Side-chain swaps in a nanobody against a bacterial cyclophilin TM1367-like protein

The target is a cyclophilin TM1367-like domain-containing protein from bacteria.

Target sequence: MRITITWPSGEAAAELRDTPSSRAVWDALPIESRAQTWGDEVYFDIGVDLELEPDAADVVDAGAVCYWPPGSALAIPFGPTPVSHGDECRLASAANVLGALDGDATALATLSSGDVIRVARAG

Starting nanobody, numbered sequentially along the chain: QVQLVESGGGLVQAGGSLRLSCAASGSIFSIYLVGWYRQAPGKERELVAAIFLNVNFPYYADSVKGRFTISRDNAKNTVYLQMNSLKPEDTAVYYCAAGVDGSRPDYWGQGTQVTVSS

Co-folded model of the target and the binder:
Amino acid sequence: MRITITWPSGEAAAELRDTPSSRAVWDALPIESRAQTWGDEVYFDIGVDLELEPDAADVVDAGAVCYWPPGSALAIPFGPTPVSHGDECRLASAANVLGALDGDATALATLSSGDVIRVARAG
Amino acid sequence: QVQLVESGGGLVQAGGSLRLSCAASGSIFSIYLVGWYRQAPGKERELVAAIFLNVNFPYYADSVKGRFTISRDNAKNTVYLQMNSLKPEDTAVYYCAAGVDGSRPDYWGQGTQVTVSS
């Protein structure tokens, strides 16, 4: 499942794994939301309520597209957060790992809190 | 402009409790994250606890999980840090900090000393 993510100053594409959370998110697309930042992480409410999956993690690779239950949100770290040890991407709590961005996740660094962010199915 | 005023620090015996308060005033509507940081002599400042105000979600550092609780009183624009089962290792100056995002806090309080004696 391929998705596109767009914001005023940039765009990214991602591949989602075939998981229950990924399918639920896919079925809800397109989504428009407002982004928030937390260190080198972007997160935004998507209005989809999901439970943690058995392989949920709180330390992930840069560019991992995650679902974070406390905010009903997608969360995408691209570098350290305020709670990271060293260069790791550490989320505030465990999240479902849905997939990963293509290429260099630091494209997300152009995004500011309050930016409109859109997620849609790619072609 | 946002001003943050901490209170509630002091001297306490190990195993004891303290409650810190962080009262916020000014242009507070854009604040989404409030955190408590601490700095012991000769150490780097570290995040101890935070509350994501937009989702009412608390975060705790591993060293304080189960002992510290962050909470808020929206009517008073105040965030609290309840510190239970205090240890000498918790001795530090505690700072309240607030921001629009979590990259770096935009606003800091002056700090309050917490000293835990054995």

All structures and binding effects here are computed, and none has been measured.

The F57->I + Y59->P + S103->T mutant is predicted to bind worse than the starting design. In the binder's CDR2, F57 lies against target W68, P70, A92 and S93, and Y59 covers target V83 and A92, while S103 in CDR3 only grazes target G39. The mutant has no reliable placement on the target. Removing both rings from a mostly nonpolar patch is the likely cost.

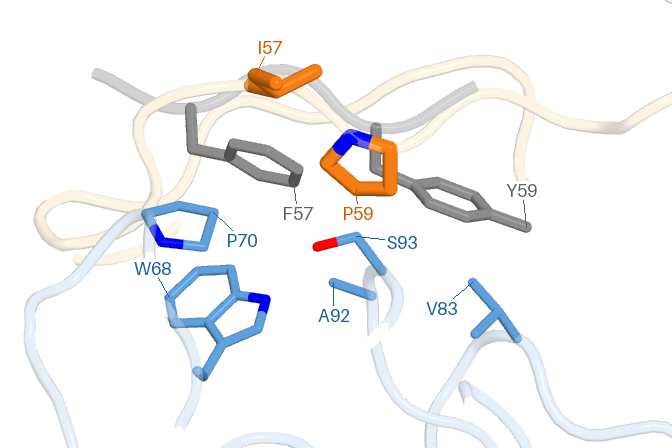
F57->I + Y59->P laid onto the earlier pose near target W68, P70, V83 and A92, with old side chains gray, new ones orange and target residues blue. Here and below, any dashes link polar atoms that lie close in one sampled model; the description keeps to bonds found in a majority of the models.

If Y32->E + F52->S is tested, it should come out behind the running best, still the starting design. Binder Y32 in CDR1 rests on target Q36, and F52 in CDR2 sits among target W38, Y43 and A92. The model cannot place the mutant with confidence. A small polar serine is probably a poor substitute among those aromatics, though the new glutamate may share the blame.

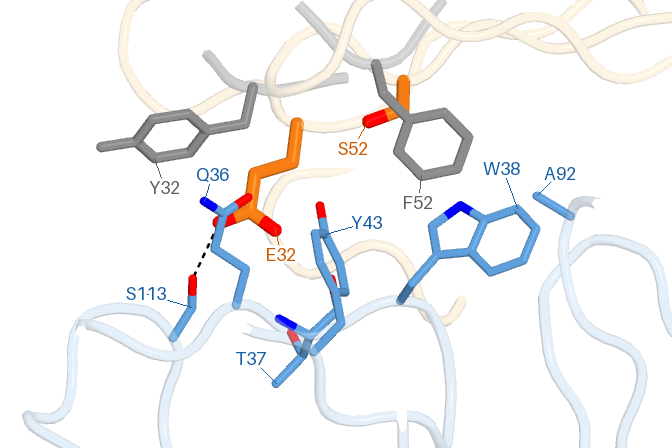
Y32->E + F52->S near target Q36, W38, Y43 and A92.

With F52->G + F57->S + Y59->H, the predicted complex weakens. These three CDR2 rings together cover the target from W38 and Y43 across to W68, P70 and V83. Glycine has no side chain, serine offers very little, and histidine is smaller and more polar than tyrosine. No dependable pose emerges, plausibly because so much nonpolar surface disappears at once.

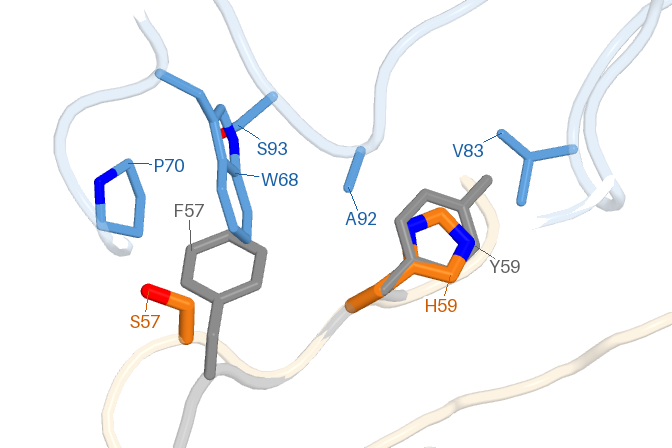
Y59->H + F57->S laid onto the earlier pose near target W68, P70, V83 and A92.

Set against the running best, Y32->T + F52->L + Y59->R is judged a weaker binder in the prediction. Leucine keeps binder position 52 hydrophobic but lacks a flat face for target W38 and Y43. Threonine shortens the reach toward target Q36, and arginine brings charge to target V83 and A92. The pose is uncertain, and the three effects cannot be separated.

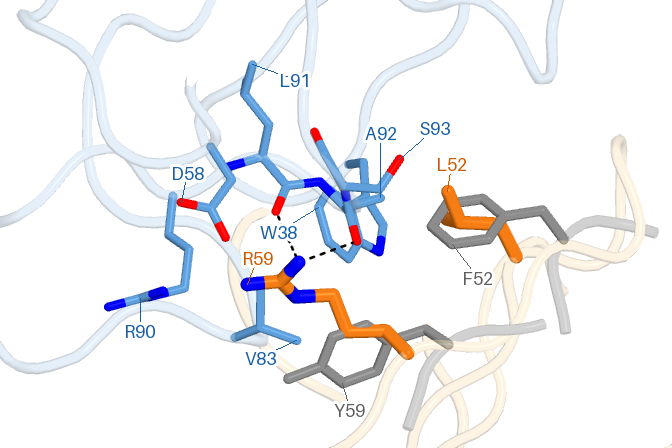
Y59->R + F52->L near target W38, V83, R90 and A92.

Y32->F + G99->D should finish ahead of the running best. Binder F32 keeps the contact with target Q36 and adds target W38, a natural partner for a nonpolar ring. Position 99 in CDR3 has no lasting target contact as either residue, but nearby binder D101 gains a backbone hydrogen bond to target T37. Either swap could be responsible, and both carry forward into the new running best.

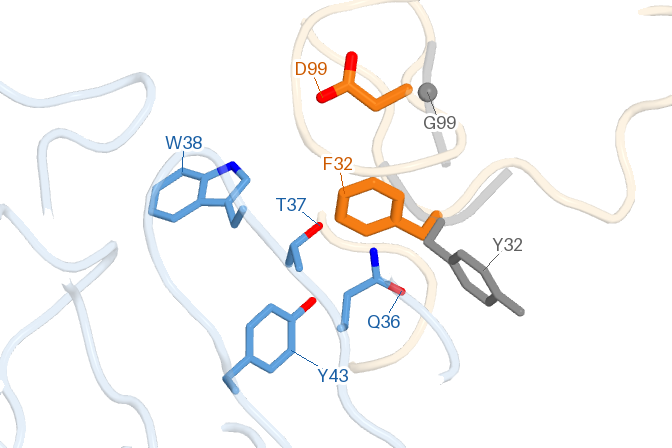
Y32->F + G99->D near target Q36, T37, W38 and Y43.

Owing to L33->P + F52->Y, the modelled complex weakens sharply. Binder L33 and F52 both lean on target W38, with F52 also reaching target A92, so this pair disturbs the tryptophan's neighbors twice over. Proline restricts the CDR1 backbone and removes an amide hydrogen, while tyrosine adds a hydroxyl in a nonpolar spot. Either may explain why no trustworthy pose is found.

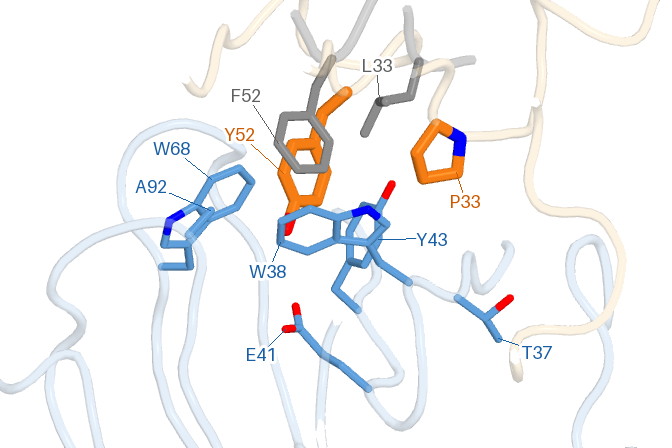
F52->Y + L33->P near target W38, Y43, W68 and A92.

The F32->Y + L33->I + D101->L mutant is predicted to bind far better than the running best, and its pose shifts. The restored binder Y32 gives up target W38, sits against target Q36, T37 and S113, and hydrogen bonds to both the backbone and side chain of T37. Binder I33 reaches target Y43 as well as W38. Position 101 trades its backbone bond to target T37 for leucine packing on target S113.

Elsewhere, binder F52 picks up target Y43 and W68, and the backbone of binder V100 bonds to target S113. The starting design also has Y32 but lacks its hydrogen bonds, so the tyrosine seems to need this new setting. All three swaps carry forward.

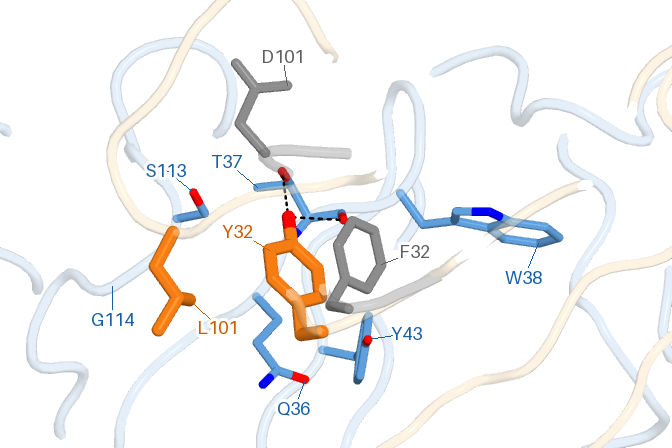
F32->Y + D101->L near target Q36, T37, W38 and S113.

If F52->T + N54->V + Y59->F is tested, it should land far behind the running best. Binder F52 now touches target W38, Y43, W68 and A92, a space threonine is too small to fill. Binder N54 merely brushes target Q36, and phenylalanine at 59 retains the ring that covers target V83 and A92. Position 52 is therefore my main suspect, although the mutant has no credible pose to check.

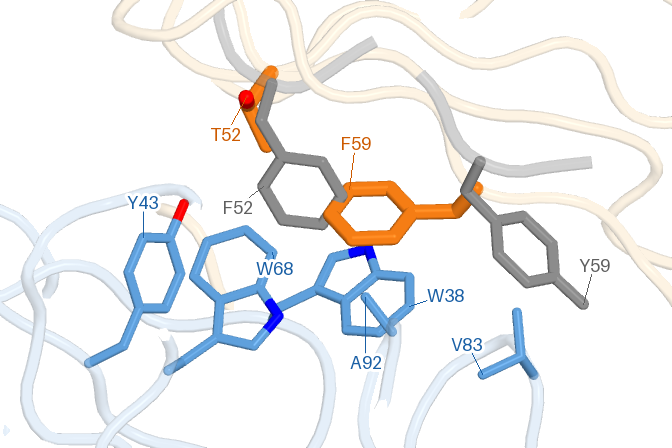
Y59->F + F52->T near target W38, Y43, W68, V83 and A92.

With I33->V + Y59->R + G102->A, predicted binding drops steeply. Valine, one carbon shorter, keeps target W38 but loses target Y43. Binder R59 still lies on target V83 and A92 and bonds to the A92 backbone, but it puts a positive charge near target R90. In CDR3, alanine loses the hydrogen bonds that binder G102 makes to target S113, perhaps because that close approach needs glycine. Binder V55 also leaves target G71, and new packing by binder L47 on target P82 and F57 on target A92 does not appear to compensate.

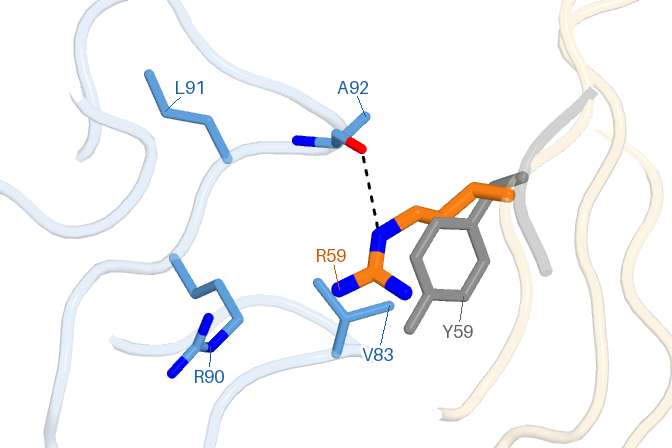
Y59->R near target V83, R90, L91 and A92.

Compared with the running best, Y32->R + F52->Y + R104->S is judged far worse for predicted binding. Arginine replaces the binder ring whose hydroxyl bonds to target T37, and position 52 again takes a hydroxyl among the target's aromatics. Binder R104 has only a glancing contact with target T37 to lose. With no settled pose to inspect, I suspect the first two swaps.

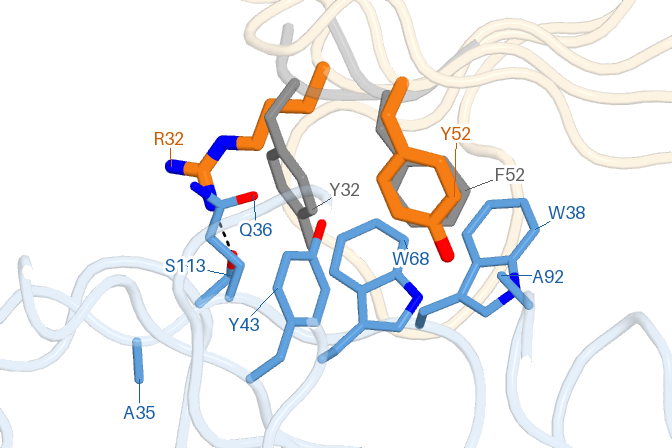
Y32->R + F52->Y near target Q36, W38, Y43, W68 and S113.

F57->P + V100->F + L101->K should come out far behind the running best. Proline at binder 57 loses target W68 and P70, and the pose shifts. Binder F100 leaves target S113 to pack on target W38 and P82, making backbone bonds to target T37, W38 and G39. Binder K101 bonds to target S112 and the L111 backbone. Meanwhile, binder Y32 loses target Q36 and its bonds to T37. The many new contacts apparently cannot replace the ones given up.

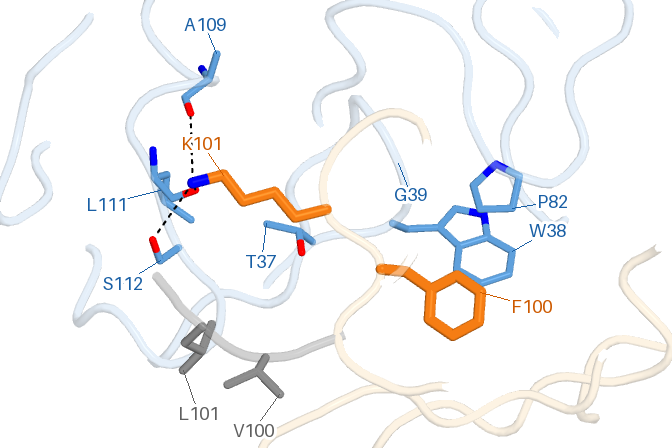
L101->K + V100->F near target T37, W38, G39, P82, L111 and S112, with the old binder laid onto the new pose.

Owing to N54->K + F57->Y + D99->N, the complex is expected to weaken greatly. Binder Y57 keeps target W68 and P70 and adds a hydrogen bond to target S93, while K54 still only skims target Q36. Binder N99 loses the aspartate's faint contact with target T37 and W38. CDR3 rearranges: binder V100 loses its bond to target S113, L101 trades packing there for a backbone bond, and S103 engages target G39. Binder I33 also loses target Y43. D99 may help shape the loop, but this mutant does not isolate it.

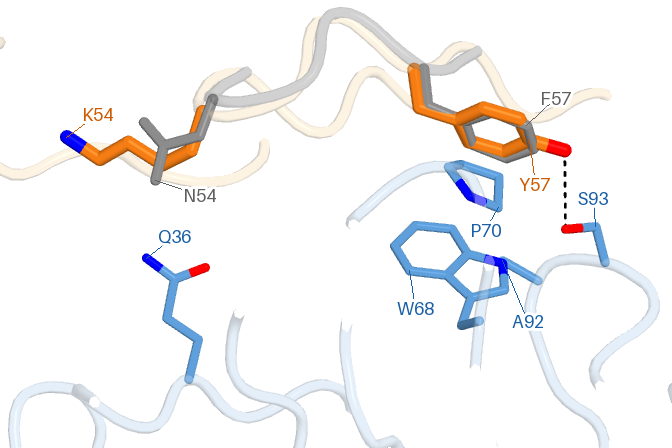
F57->Y + N54->K near target Q36, W68, P70 and S93.

The Y32->K + F57->Y + V100->I mutant rates far below the running best in predicted binding. Binder Y57 again bonds to target S93, but K32 loses the bonds to target T37 and only grazes target Q36. Binder I100, L101 and G102 each lose a contact with target S113, and I33 lets go of target Y43. The damage seems centered on CDR1 and CDR3, whether from the missing ring or the bulkier residue at 100.

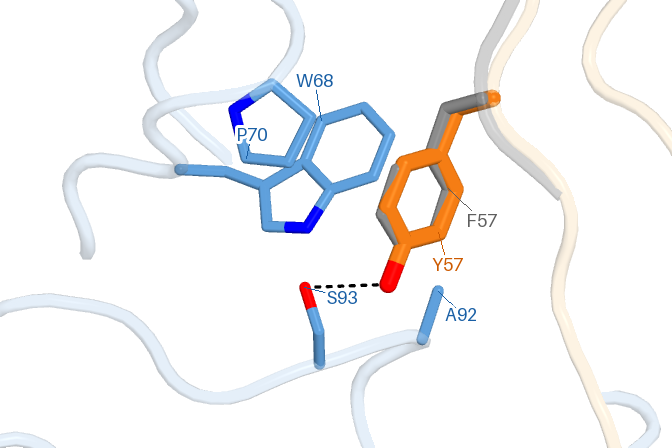
F57->Y near target W68, P70, A92 and S93.

If Y32->N + L101->P + S103->R is tested, it should trail the running best by a wide margin. Asparagine can hydrogen bond, but is probably too short to stand in for tyrosine, and binder N32 makes no bond to target T37. Binder P101 hardly meets target S113, and R103 finds no steady partner. Binder V100 and G102 each lose a bond to target S113, and I33 again loses target Y43, suggesting that the two loops support each other.

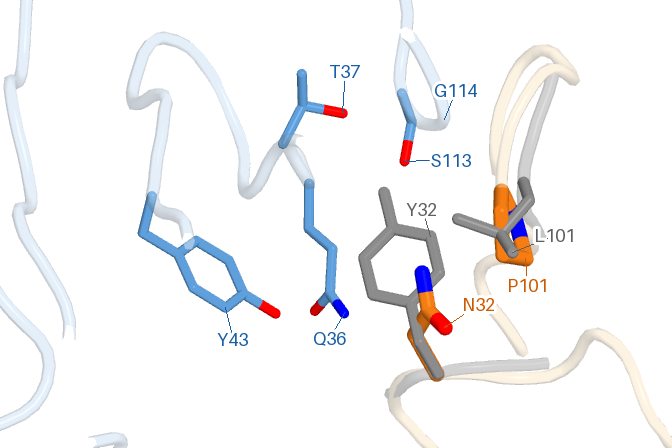
Y32->N + L101->P near target Q36, T37, Y43 and S113.

With V55->A + F57->Y + D106->P, the predicted complex strengthens. The smaller binder A55 rests on target W68, where valine touched target P70 and G71. Binder Y57 keeps W68 and P70, this time without the bond to target S93. Position 106 has no steady target contact before or after, so any effect of proline is presumably indirect. The contacts do not clearly explain the gain, and all three swaps carry forward.

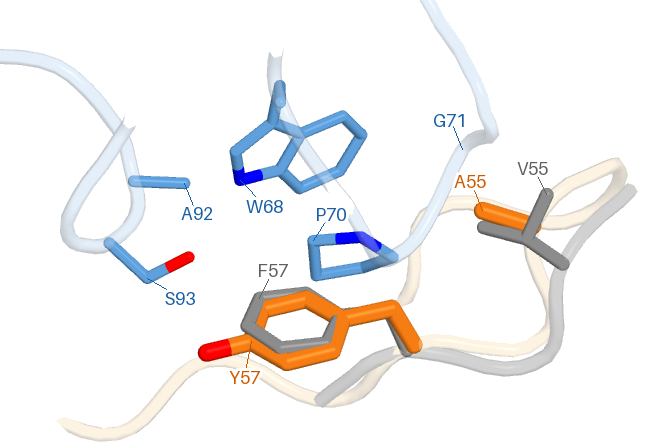
F57->Y + V55->A near target W68, P70, G71 and S93.

V100->A + R104->K is predicted to bind about as well as the running best. Binder A100 keeps the hydrogen bond to target S113, which comes from the backbone and needs no valine side chain. Binder R104, which in the running best bonds to the backbone of target L111, gives way to a lysine that forms a salt bridge with target D40. This looks like an even trade, and neither swap is kept.

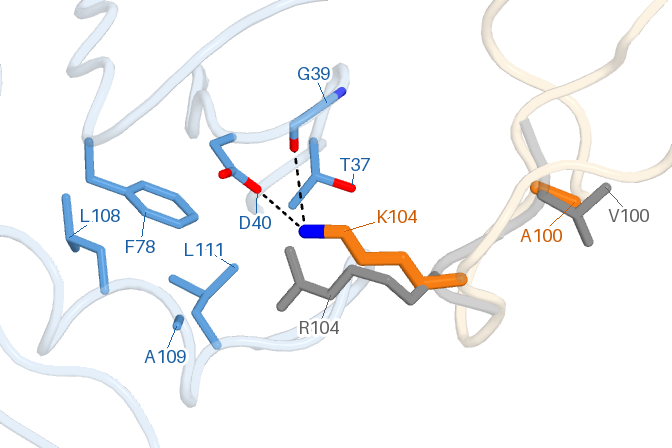
R104->K + V100->A near target T37, G39, D40 and L111.

F52->Y + N54->S + L101->I should fall behind the running best. Binder Y52 retains target W38, Y43, W68 and A92, so the ring can fit, though its hydroxyl may be costly to bury. Binder S54 drops a marginal contact with target Q36, and I101 only brushes target Q36, S113 and G114, where leucine packed on S113. Binder A55 loses target W68, while L47 gains target W38 and P82. Looser packing at 55 and 101 may contribute to the loss.

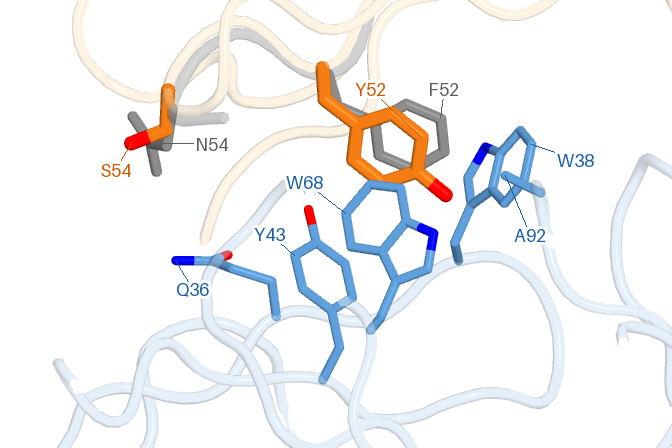
F52->Y + N54->S near target Q36, W38, Y43, W68 and A92.

The best design overall is the starting nanobody with L33->I + V55->A + F57->Y + G99->D + D101->L + D106->P, and position 32 back at tyrosine. It has a confidently modelled interface and is predicted to bind far better than the start.

Final sequence: QVQLVESGGGLVQAGGSLRLSCAASGSIFSIYIVGWYRQAPGKERELVAAIFLNANYPYYADSVKGRFTISRDNAKNTVYLQMNSLKPEDTAVYYCAADVLGSRPPYWGQGTQVTVSS

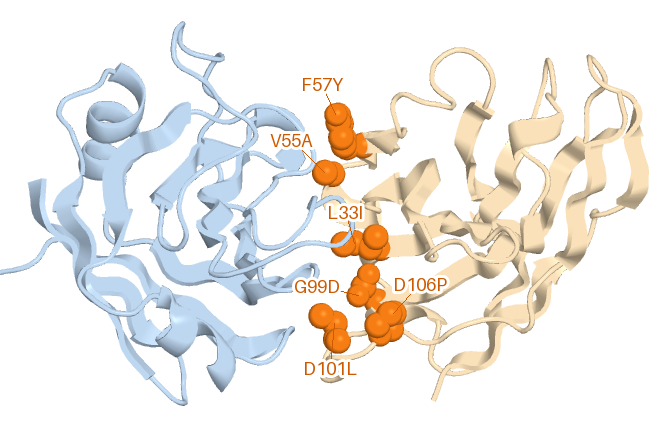
The whole final complex, with the target pale blue, the binder pale orange and side chains that differ from the start as orange spheres.

The predictions favor a binder that covers this target's exposed aromatics with nonpolar side chains. That means phenylalanine at binder 52 among target W38, Y43, W68 and A92, and isoleucine at 33 reaching both W38 and Y43. Beside them, they favor an aromatic ring at binder 57 on target W68 and P70, tyrosine at 59 on target V83 and A92, and a small hydrophobic residue at 55.

On the polar side, they favor binder Y32 bonded to target T37, with CDR3 held against target S113 by L101 packing and the backbones of residue 100 and G102. Alanine at binder 100 and lysine at 104 are tolerated together.

They disfavor mutants with a nonaromatic residue at binder 32, 52 or 57, a positive charge at 59 near target R90, or proline at 33, 59 or 101. Every mutant with tyrosine at 52 also falls behind. All of these swaps come in combinations, so the preferences are inferred, but extra hydrogen bonds repeatedly fail to offset the loss of the contacts at target T37, Y43 and S113.